# Shaping a nanobody against Peptidase B

This site on Peptidase B from Enterobacterales poses a problem of mixed chemistry. Nonpolar side chains, including a tryptophan, lie among small polar residues, accessible backbone groups and acidic loops. A nanobody has to cover the greasy surfaces while compensating the polar groups it takes away from water.

Target sequence, possibly one domain of the protein: MTTETMQITLSHQPADARWGEKALLSTNNDGITIHLTGNGKLGAIQRAARKIDGQGIRQVTLAGEGWGLEQSWAFWQGFRGPKGQRSVEWPQLSADDRQELDRRLKIVDWVRDTINMPAEDLGPEQLRPAPLT

Starting nanobody: QVQLQESGGGLVQAGGSLRLSCAASRSLGLLNYMNWYRQPPGMQRELVATIDVIANTNYADSVKGRFTISRDRARNTVYLQMNSLKPEDTGVYYCNANVKWSRSSPVEDYWGQGTQVTVSS

Structure prediction before any mutation:
Amino acid sequence: MTTETMQITLSHQPADARWGEKALLSTNNDGITIHLTGNGKLGAIQRAARKIDGQGIRQVTLAGEGWGLEQSWAFWQGFRGPKGQRSVEWPQLSADDRQELDRRLKIVDWVRDTINMPAEDLGPEQLRPAPLT
Amino acid sequence: QVQLQESGGGLVQAGGSLRLSCAASRSLGLLNYMNWYRQPPGMQRELVATIDVIANTNYADSVKGRFTISRDRARNTVYLQMNSLKPEDTGVYYCNANVKWSRSSPVEDYWGQGTQVTVSS
């Protein structure tokens, strides 16, 4: 499968002055960077992810340094939205951390964590019941 | 193969407003910037405003606070709202897109034909 995703990286440096030193997000030729220069870095990741989802970006890769379990989970909390398909290629996590991430994701299987699976390939055993609204 | 078509230019009195539109003939892919340039009479084309895929914007100092760039992804359209217009805003306004069709592809550059904006005193 050759699916292009938006690469999302983290940086502890401010964005280029062109965008202002307090810009939360910037773009470049490789994707989007979240700039973690203030307090509450997990909250900043969540807010950045919400903005990315709000622009209609549905397929992302969490790339580069700094994506641990809590950062990845914070991103998901902002990236998940109303019902619909979303895809995240998760970072390399330890086996324990990945198991914990999968446990947290269980209730939201409908958004489809598709690291190695296209959305249209979901069979009955991969689906969970739709959440009751 | 992207075609950009500007509209919304015209003659307006100083202090007035115009809204320019730029319709793209197709979706621009994953990574892109949409830009407005202008070329005043007898001068070089200059960048006025830019917007990226996450709706971050940047403006030339001469238009900050008066101009707003925005986009509607569903319509493949970018807008320039121009308020408090001045005679020095007169020029041909061009829509421009910088697009990478894949992460491994070079940046491609697309231009519209331009729309005239004339601000009378």
């Amino acid at each position: 499968m050759t699916t292009e995703t938006m690469q999302i990286t983290l940086s502890h440096q401010p964005a280029d002055a062109r965008w202002g030193e307090k810009a939360l997000l910037s773009t470049n030729n490789d994707g989007i960077t979240i700039h973690l220069t203030g307090n509450g870095k997990l909250g900043a990741i969540q807010r950045a992810a919400r903005k990315i989802d709000g622009q209609g970006i549905r397929q992302v890769t969490l790339a580069g340094e700094g994506w641990g379990l809590e950062q990845s989970w914070a991103f998901w909390q902002g990236f998940r939205g109303p019902k619909g398909q979303r895809s995240v290629e998760w970072p390399q996590l330890s086996a324990d951390d990945r198991q914990e991430l999968d446990r947290r994701l269980k209730i939201v299987d409908w958004v489809r964590d598709t690291i190695n699976m296209p959305a249209e390939d979901l069979g009955p055993e991969q689906l969970r019941p739709a959440p009751l609204t | 193969q992207v075609q950009l078509q500007e509209s919304g230019g015209g003659l307006v009195q100083a202090g007035g407003s115009l809204r320019l539109s730029c319709a793209a003939s197709r979706s621009l892919g994953l990574l892109n910037y949409m830009n407005w340039y202008r070329q005043p009479p007898g001068m070089q084309r200059e960048l006025v405003a830019t917007i990226d895929v996450i709706a971050n914007t940047n403006y030339a100092d001469s238009v900050k606070g008066r101009f707003t760039i925005s986009r509607d992804r569903a319509r493949n359209t970018v807008y320039l709202q121009m308020n408090s217009l001045k005679p020095e805003d007169t020029g041909v306004y061009y829509c421009n897109a910088n697009v990478k069709w894949s992460r491994s592809s070079p940046v491609e550059d697309y231009w519209g034909q331009g729309t005239q904006v004339t601000v009378s005193s």

Numbering runs sequentially along each chain and follows no antibody scheme. All structures and effects here are computed, and none has been confirmed by experiment.

At the start, the binder's CDR2 lies against target strand residues L25 to T27 and helix residues R18 and W19. CDR1 reaches from target M6 to W19, and CDR3 meets target N29 and the N-terminal segment. Each design is built on, and compared with, the best design so far.

## CDR2 along the target's strands and helices

V53I + V107I leaves predicted binding about the same. In CDR2, V53 rests against target I32, and the longer isoleucine also reaches target M6 and T27. In CDR3, residue 107 only grazes target N29 in either form. The wider contact brings no clear benefit, and the starting design stays.

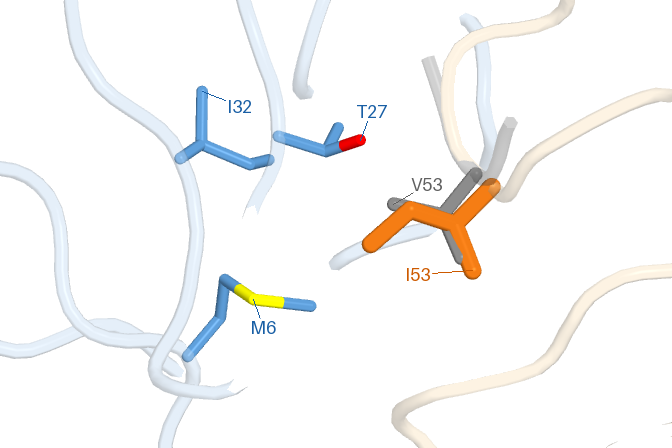
V53I beside target M6, T27 and I32, with the old side chain gray, the new one orange and target residues blue. Here and below, any dashes link polar atoms that lie close in one sampled model; some don't hold up in repeat predictions, and the text doesn't count them.

D52P is predicted to diminish binding. Binder D52, in CDR2, sits against target T27 and hydrogen bonds to it, whereas the proline design cannot be placed reliably. Proline lacks a hydrogen-bonding side chain and restricts the backbone, and either could be responsible. Aspartate is kept.

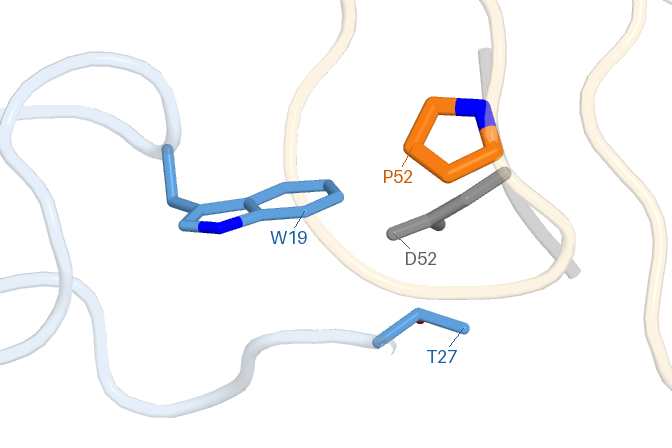
D52P with target W19 and T27.

With I54H + T57Y, both in CDR2, predicted binding is much weaker. Binder I54 lies across target L25, S26, T27 and I32, while binder T57 just brushes target W19. The new design has no dependable pose. A polar ring may suit the strand surface poorly, or tyrosine may crowd the tryptophan, but the effects cannot be separated. Both changes are dropped.

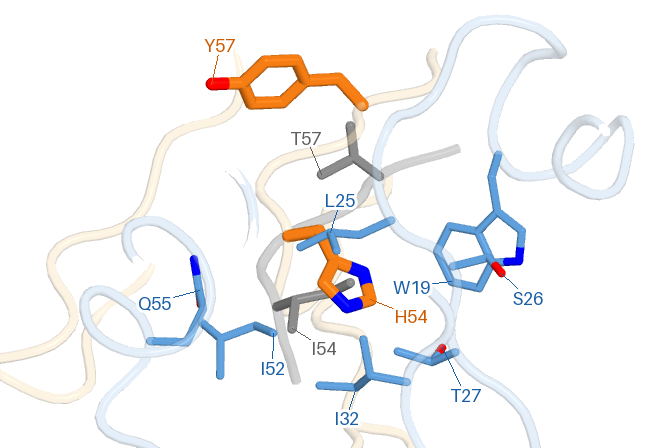
I54H + T57Y near target W19, L25 to T27 and I32.

A55V is expected to enhance affinity. The CDR2 alanine hardly reaches Q55 on a target helix, and valine settles against it, plausibly because its branched side chain fills a small gap. Binder R103 also gains contact with target E4, although binder Y33 loses a hydrogen bond to target T27 and binder I54 loses contact with that threonine. This becomes the best design so far.

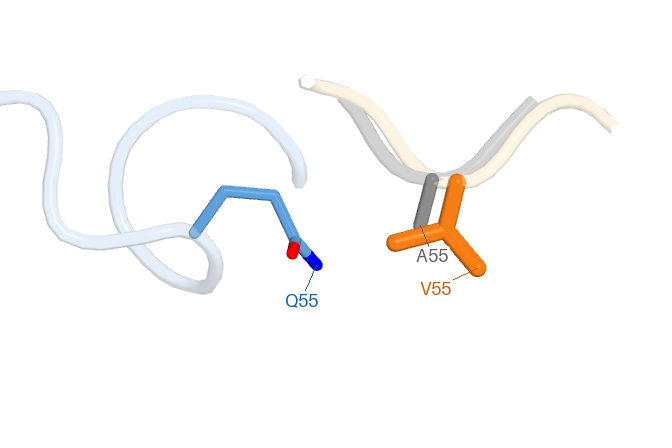
Binder change A55V facing target Q55.

## CDR1 and its neighbouring loops

L31I + I54V is predicted to boost binding. In CDR1, residue 31 trades contact with target M6 for D30 while staying against target G31. In CDR2, the smaller valine preserves the contacts with target L25, S26 and I32. Binder D52 gains a hydrogen bond to the backbone of target T27, and framework R73 loses one to target Q55. The reshaped side chains may let CDR2 seat better on the strand, though neither can be credited alone. Both carry forward.

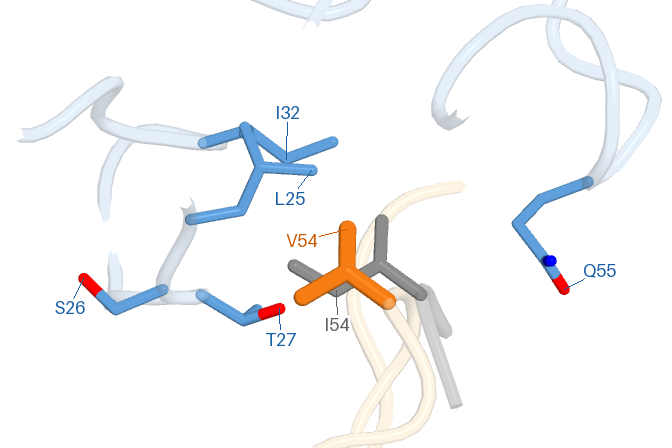
I54V against target L25, S26, T27 and I32.

Y33F + K100R is predicted to be tolerated, with no net gain. In CDR1, phenylalanine keeps the ring against target W19 and T27 but gives up tyrosine's hydrogen bond to the T27 backbone. In CDR3, lysine simply rests on target N29, while arginine adds a hydrogen bond to its backbone and a salt bridge to target D30. Binder I31 also reaches target N29. The new polar contacts may only repay the cost of shedding water. Neither change is adopted.

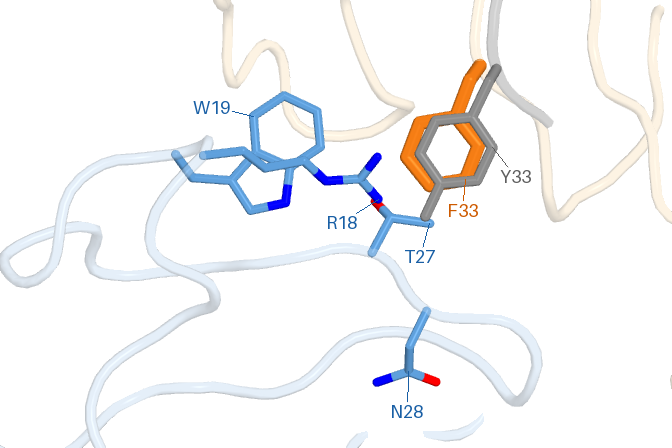
Y33F among target R18, W19, T27 and N28.

D52R + V107T is predicted to destabilize the complex severely. Binder D52 touches target W19 and hydrogen bonds to both the side chain and backbone of target T27, while binder V107 only skims target N29. No reliable pose emerges for the pair. Replacing a short hydrogen-bond acceptor with a long cation seems the likelier cause, though it is not tested alone. The design is set aside.

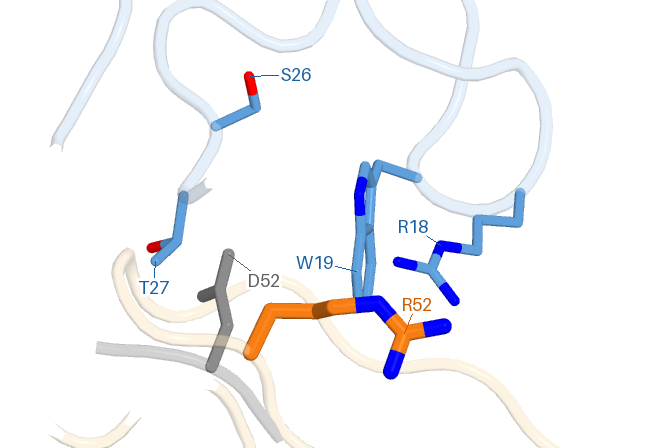
D52R laid onto the earlier design's pose, with target R18, W19, S26 and T27.

## The target's N-terminal segment

V54I + R103D is expected to reduce affinity sharply. In CDR3, R103 forms a salt bridge with target E4, hydrogen bonds with target E4 and T5, and lies against target Q7 and D30. Aspartate retains only a glancing contact with Q7, probably because it is short and repelled by the nearby acids. Binder I54 regains contact with target T27 and binder Y33 regains a hydrogen bond to it, but binder D52 loses its bond to the T27 backbone. Both changes may contribute, and neither is kept.

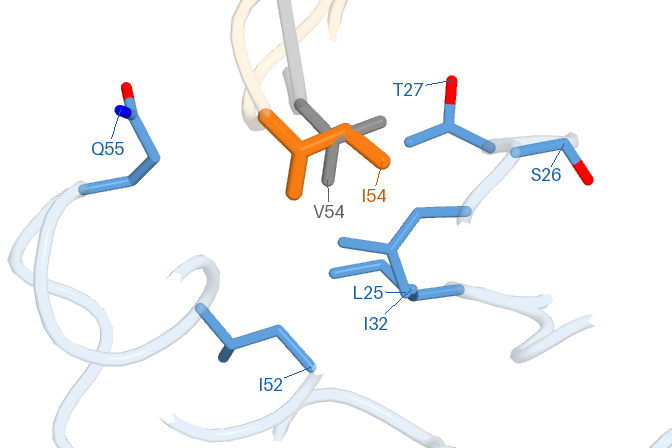
V54I with target L25, S26, T27 and I32.

Predicted binding is weaker with L30E. This CDR1 leucine spans target E4, T5 and M6, whereas glutamate touches only M6. The change removes nonpolar surface and brings a negative charge near target E4, and both could work against it. Leucine stays.

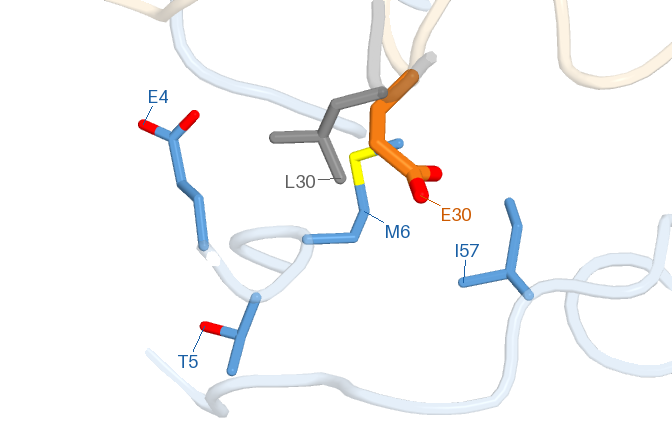
L30E beside target E4, T5, M6 and I57.

## CDR1 between the target's tryptophan and strands

Y33H is predicted to be damaging. Histidine still meets target W19, but loses tyrosine's contact with target T27 and the hydrogen bond to its backbone. The smaller, more polar ring appears unable to bridge helix and strand, so tyrosine remains.

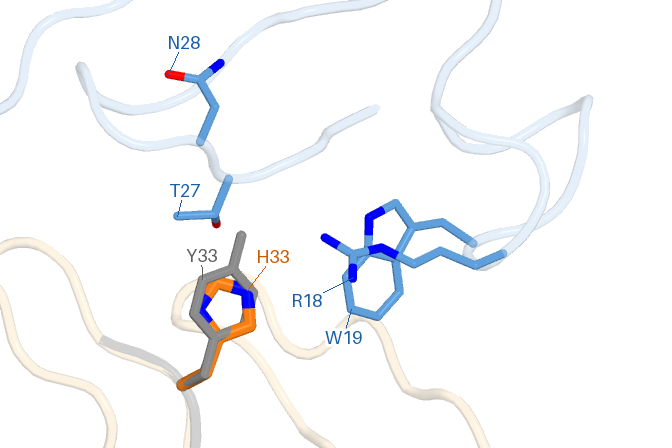
Y33H near target W19 and T27.

I31M is predicted to diminish binding. Binder I31 sits on target loop residues D30 and G31, and methionine shifts to target M6 and G31. Nearby, binder Y33 loses its packing against target T27, and binder D52 its bond to that residue's backbone. The stiffer, branched isoleucine may hold these neighbours in a better register, and it is retained.

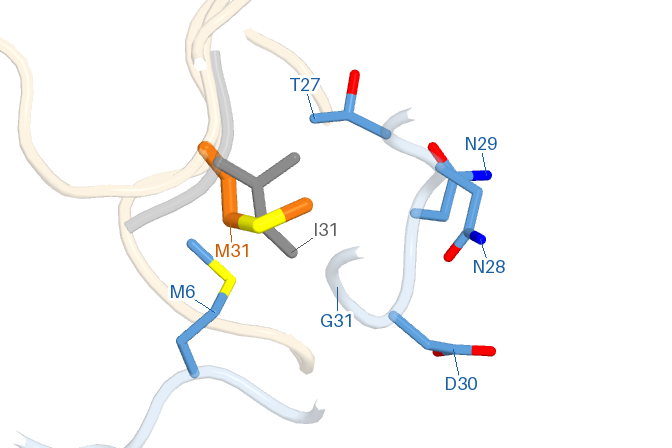
I31M with target M6 and T27 to G31.

Y33A is expected to reduce affinity. Where tyrosine covers target W19 and T27, alanine makes no lasting contact. Binder D52 also loses its bond to the target T27 backbone, and binder V54 leaves target S26, suggesting that the ring helps position CDR2. The change is discarded.

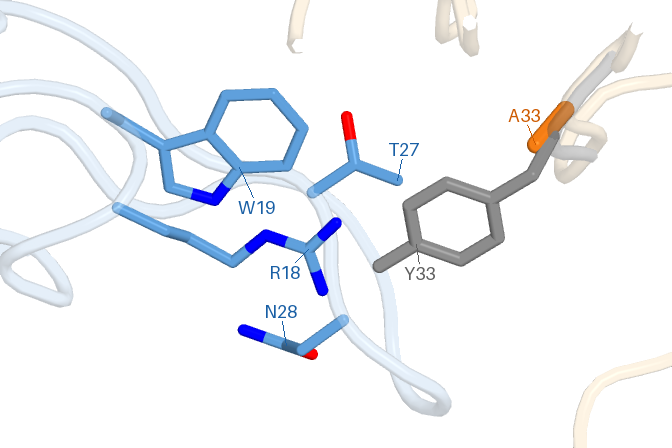
Y33A facing target R18, W19, T27 and N28.

For Y33T + V54Q, predicted binding is far weaker. The pair removes the ring that lies on target W19 and T27 and puts a polar amide where valine meets target L25, S26 and I32. The resulting placement is too uncertain to read contacts from. Disturbing neighbouring nonpolar patches together is a plausible cause, and neither change goes forward.

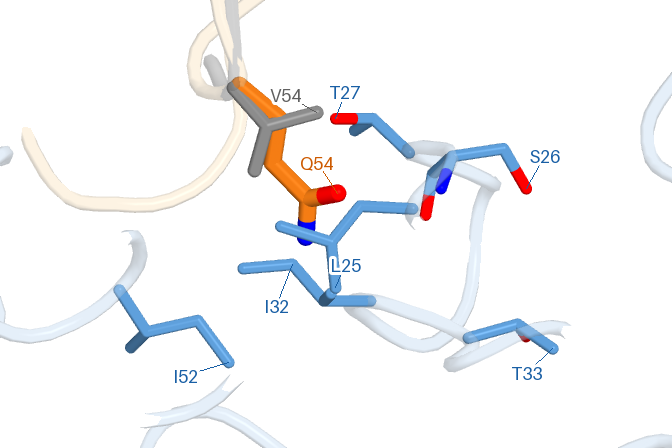
V54Q laid onto the earlier design's pose, near target L25 to T27 and I32.

## CDR2 and CDR3 on the flanks of the site

V53I + R103Y is predicted to stabilize the complex. Binder residue 53 extends its contact from target T27 to M6 and I32 as well. Y103 gives up arginine's salt bridge but still lies along target E4, Q7 and D30. It keeps the hydrogen bonds from its own backbone to target E4 and to the backbone of target T5, and adds one to the backbone of target Q7. Binder I31 also gains contact with target N29.

A positive charge thus appears unnecessary at binder position 103. V53I brought no clear gain earlier, but with a different partner and background, so the credit here stays with the pair. This is now the best design so far.

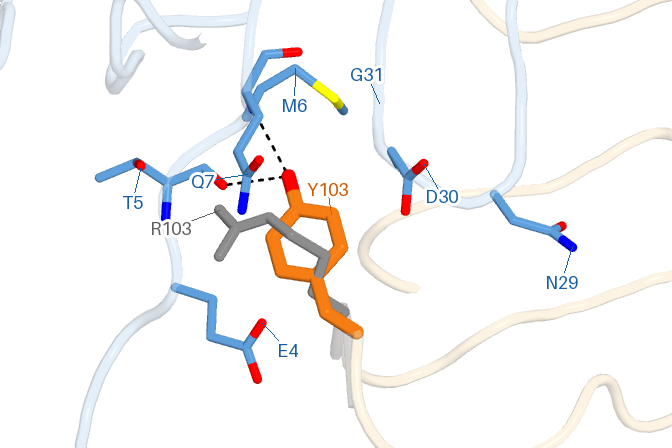
R103Y alongside target E4, T5, Q7 and D30.

N56D + S104R is predicted to be strongly damaging. In CDR2, N56 touches target W19 and hydrogen bonds to the backbone of target L25, while aspartate instead pairs with target K51. In CDR3, S104 has no stable contact, and arginine engages target E4 and T5.

The whole pose shifts. The binder picks up contacts with target I57, Q55 and N28, but its L30 leaves target M6, its I31 leaves target N29, and its D52 loses the bond to the target T27 backbone. The new interactions seem to come at the cost of a better overall fit. Both changes are dropped.

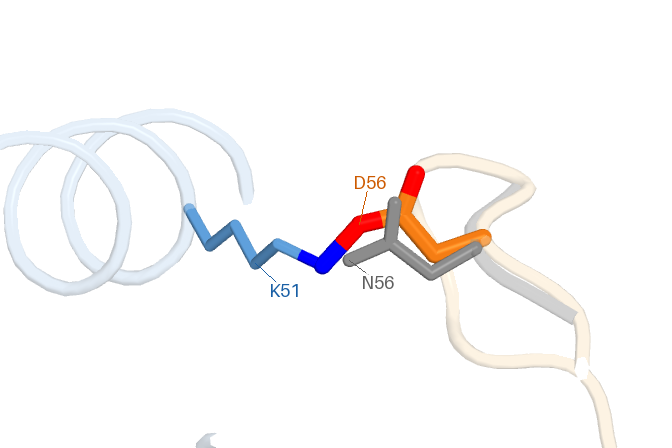
N56D and target K51, with the old binder laid onto the new pose.

## Around target W19

Y33F + P106R is predicted to diminish binding. F33 stays on target W19 and T27 without the backbone hydrogen bond, and CDR3 residue 106 makes no persistent contact before or after. Binder Y103, however, loses its packing on target E4 and its bonds to the backbones of target T5 and Q7. Proline may brace CDR3 in a shape that presents Y103 to the target. The pair is not adopted.

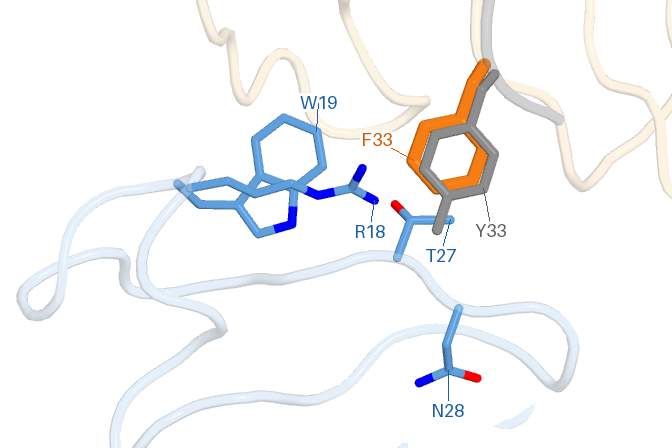
Y33F shown with target W19 and T27.

Y33V + T50W is predicted to destabilize the complex. Valine gives up tyrosine's contacts and only grazes target R18. In CDR2, T50 touches target W19, and tryptophan covers target R18 as well. Binder D52 gains a hydrogen bond to target W19 but loses the one to the target T27 backbone, while binder V54 and N58 part from target S26 and W19, respectively. A ring at binder position 50 apparently does not replace one at 33, and the design is set aside.

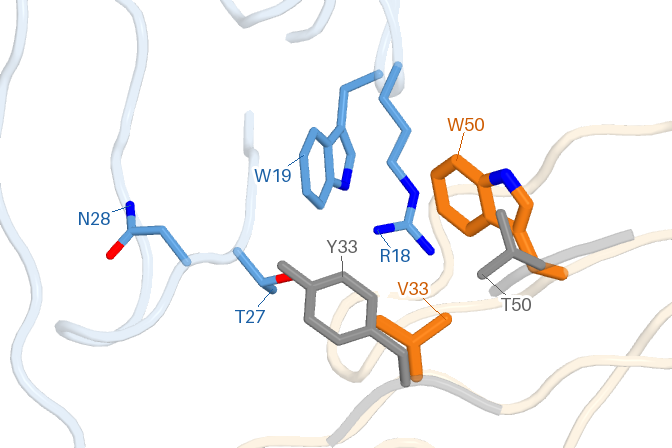
Y33V + T50W around target R18, W19, T27 and N28.

Y33F alone leaves predicted binding essentially unchanged. Phenylalanine preserves the packing on target W19 and T27 and loses the hydrogen bond to the T27 backbone, so the ring seems to matter more than its hydroxyl. This also points to P106R as the likely liability in Y33F + P106R. Tyrosine stays.

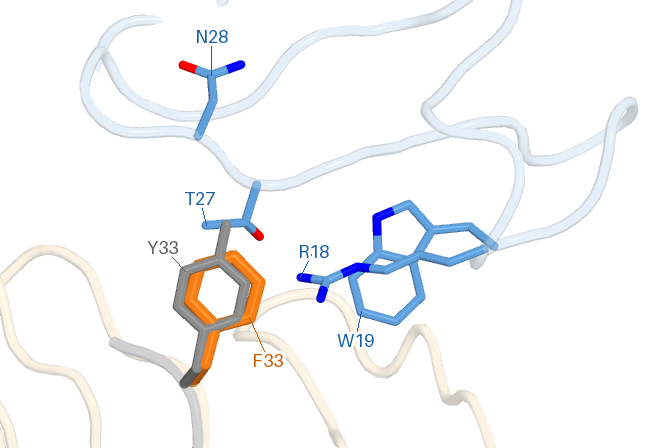
Y33F next to target R18, W19, T27 and N28.

## The whole interface

The best design overall carries L31I + V53I + I54V + A55V + R103Y. Its predicted binding is much stronger than that of the starting nanobody, and its interface is modelled with moderate confidence.

Final sequence: QVQLQESGGGLVQAGGSLRLSCAASRSLGLINYMNWYRQPPGMQRELVATIDIVVNTNYADSVKGRFTISRDRARNTVYLQMNSLKPEDTGVYYCNANVKWSYSSPVEDYWGQGTQVTVSS

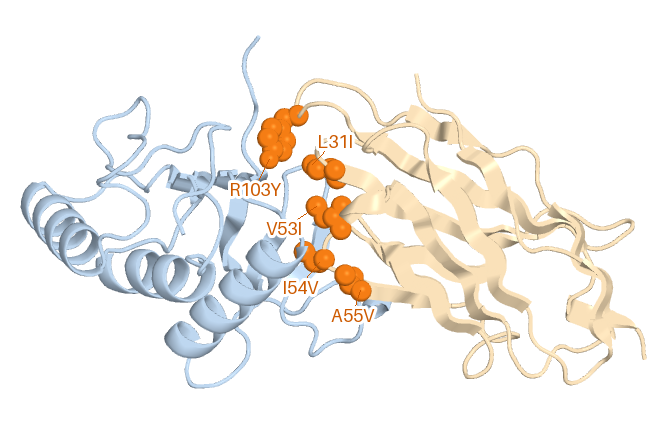
The final complex, with the target pale blue, the binder pale orange and side chains that differ from the start as orange spheres.

The predictions favor an interface centred on target W19 and T27. Binder position 33 does best with a six-membered aromatic ring, tyrosine or phenylalanine, spanning both. Beside it, they favor aspartate at 52 for hydrogen bonds to target T27, and asparagine at 56 for the backbone of target L25.

Around this centre, the preferred binder side chains are branched and nonpolar: leucine at 30, isoleucine at 31 and 53, and valine at 54 and 55. Of the adopted changes, only A55V shows its predicted benefit in isolation. In CDR3, the predictions favor a large hydrogen-bonding residue such as tyrosine at 103, probably supported by proline at 106.

They argue against acidic residues at binder positions 30 and 103 near target E4, smaller side chains at 33, methionine at 31, and proline or arginine at 52. Polar replacements at 54 also look unfavorable, though the evidence there, as for R52 and D103, comes from paired changes. Added salt bridges bring no predicted gain in the designs that make them, and the predictions instead favor keeping the binder closely seated on the target's tryptophan and strand.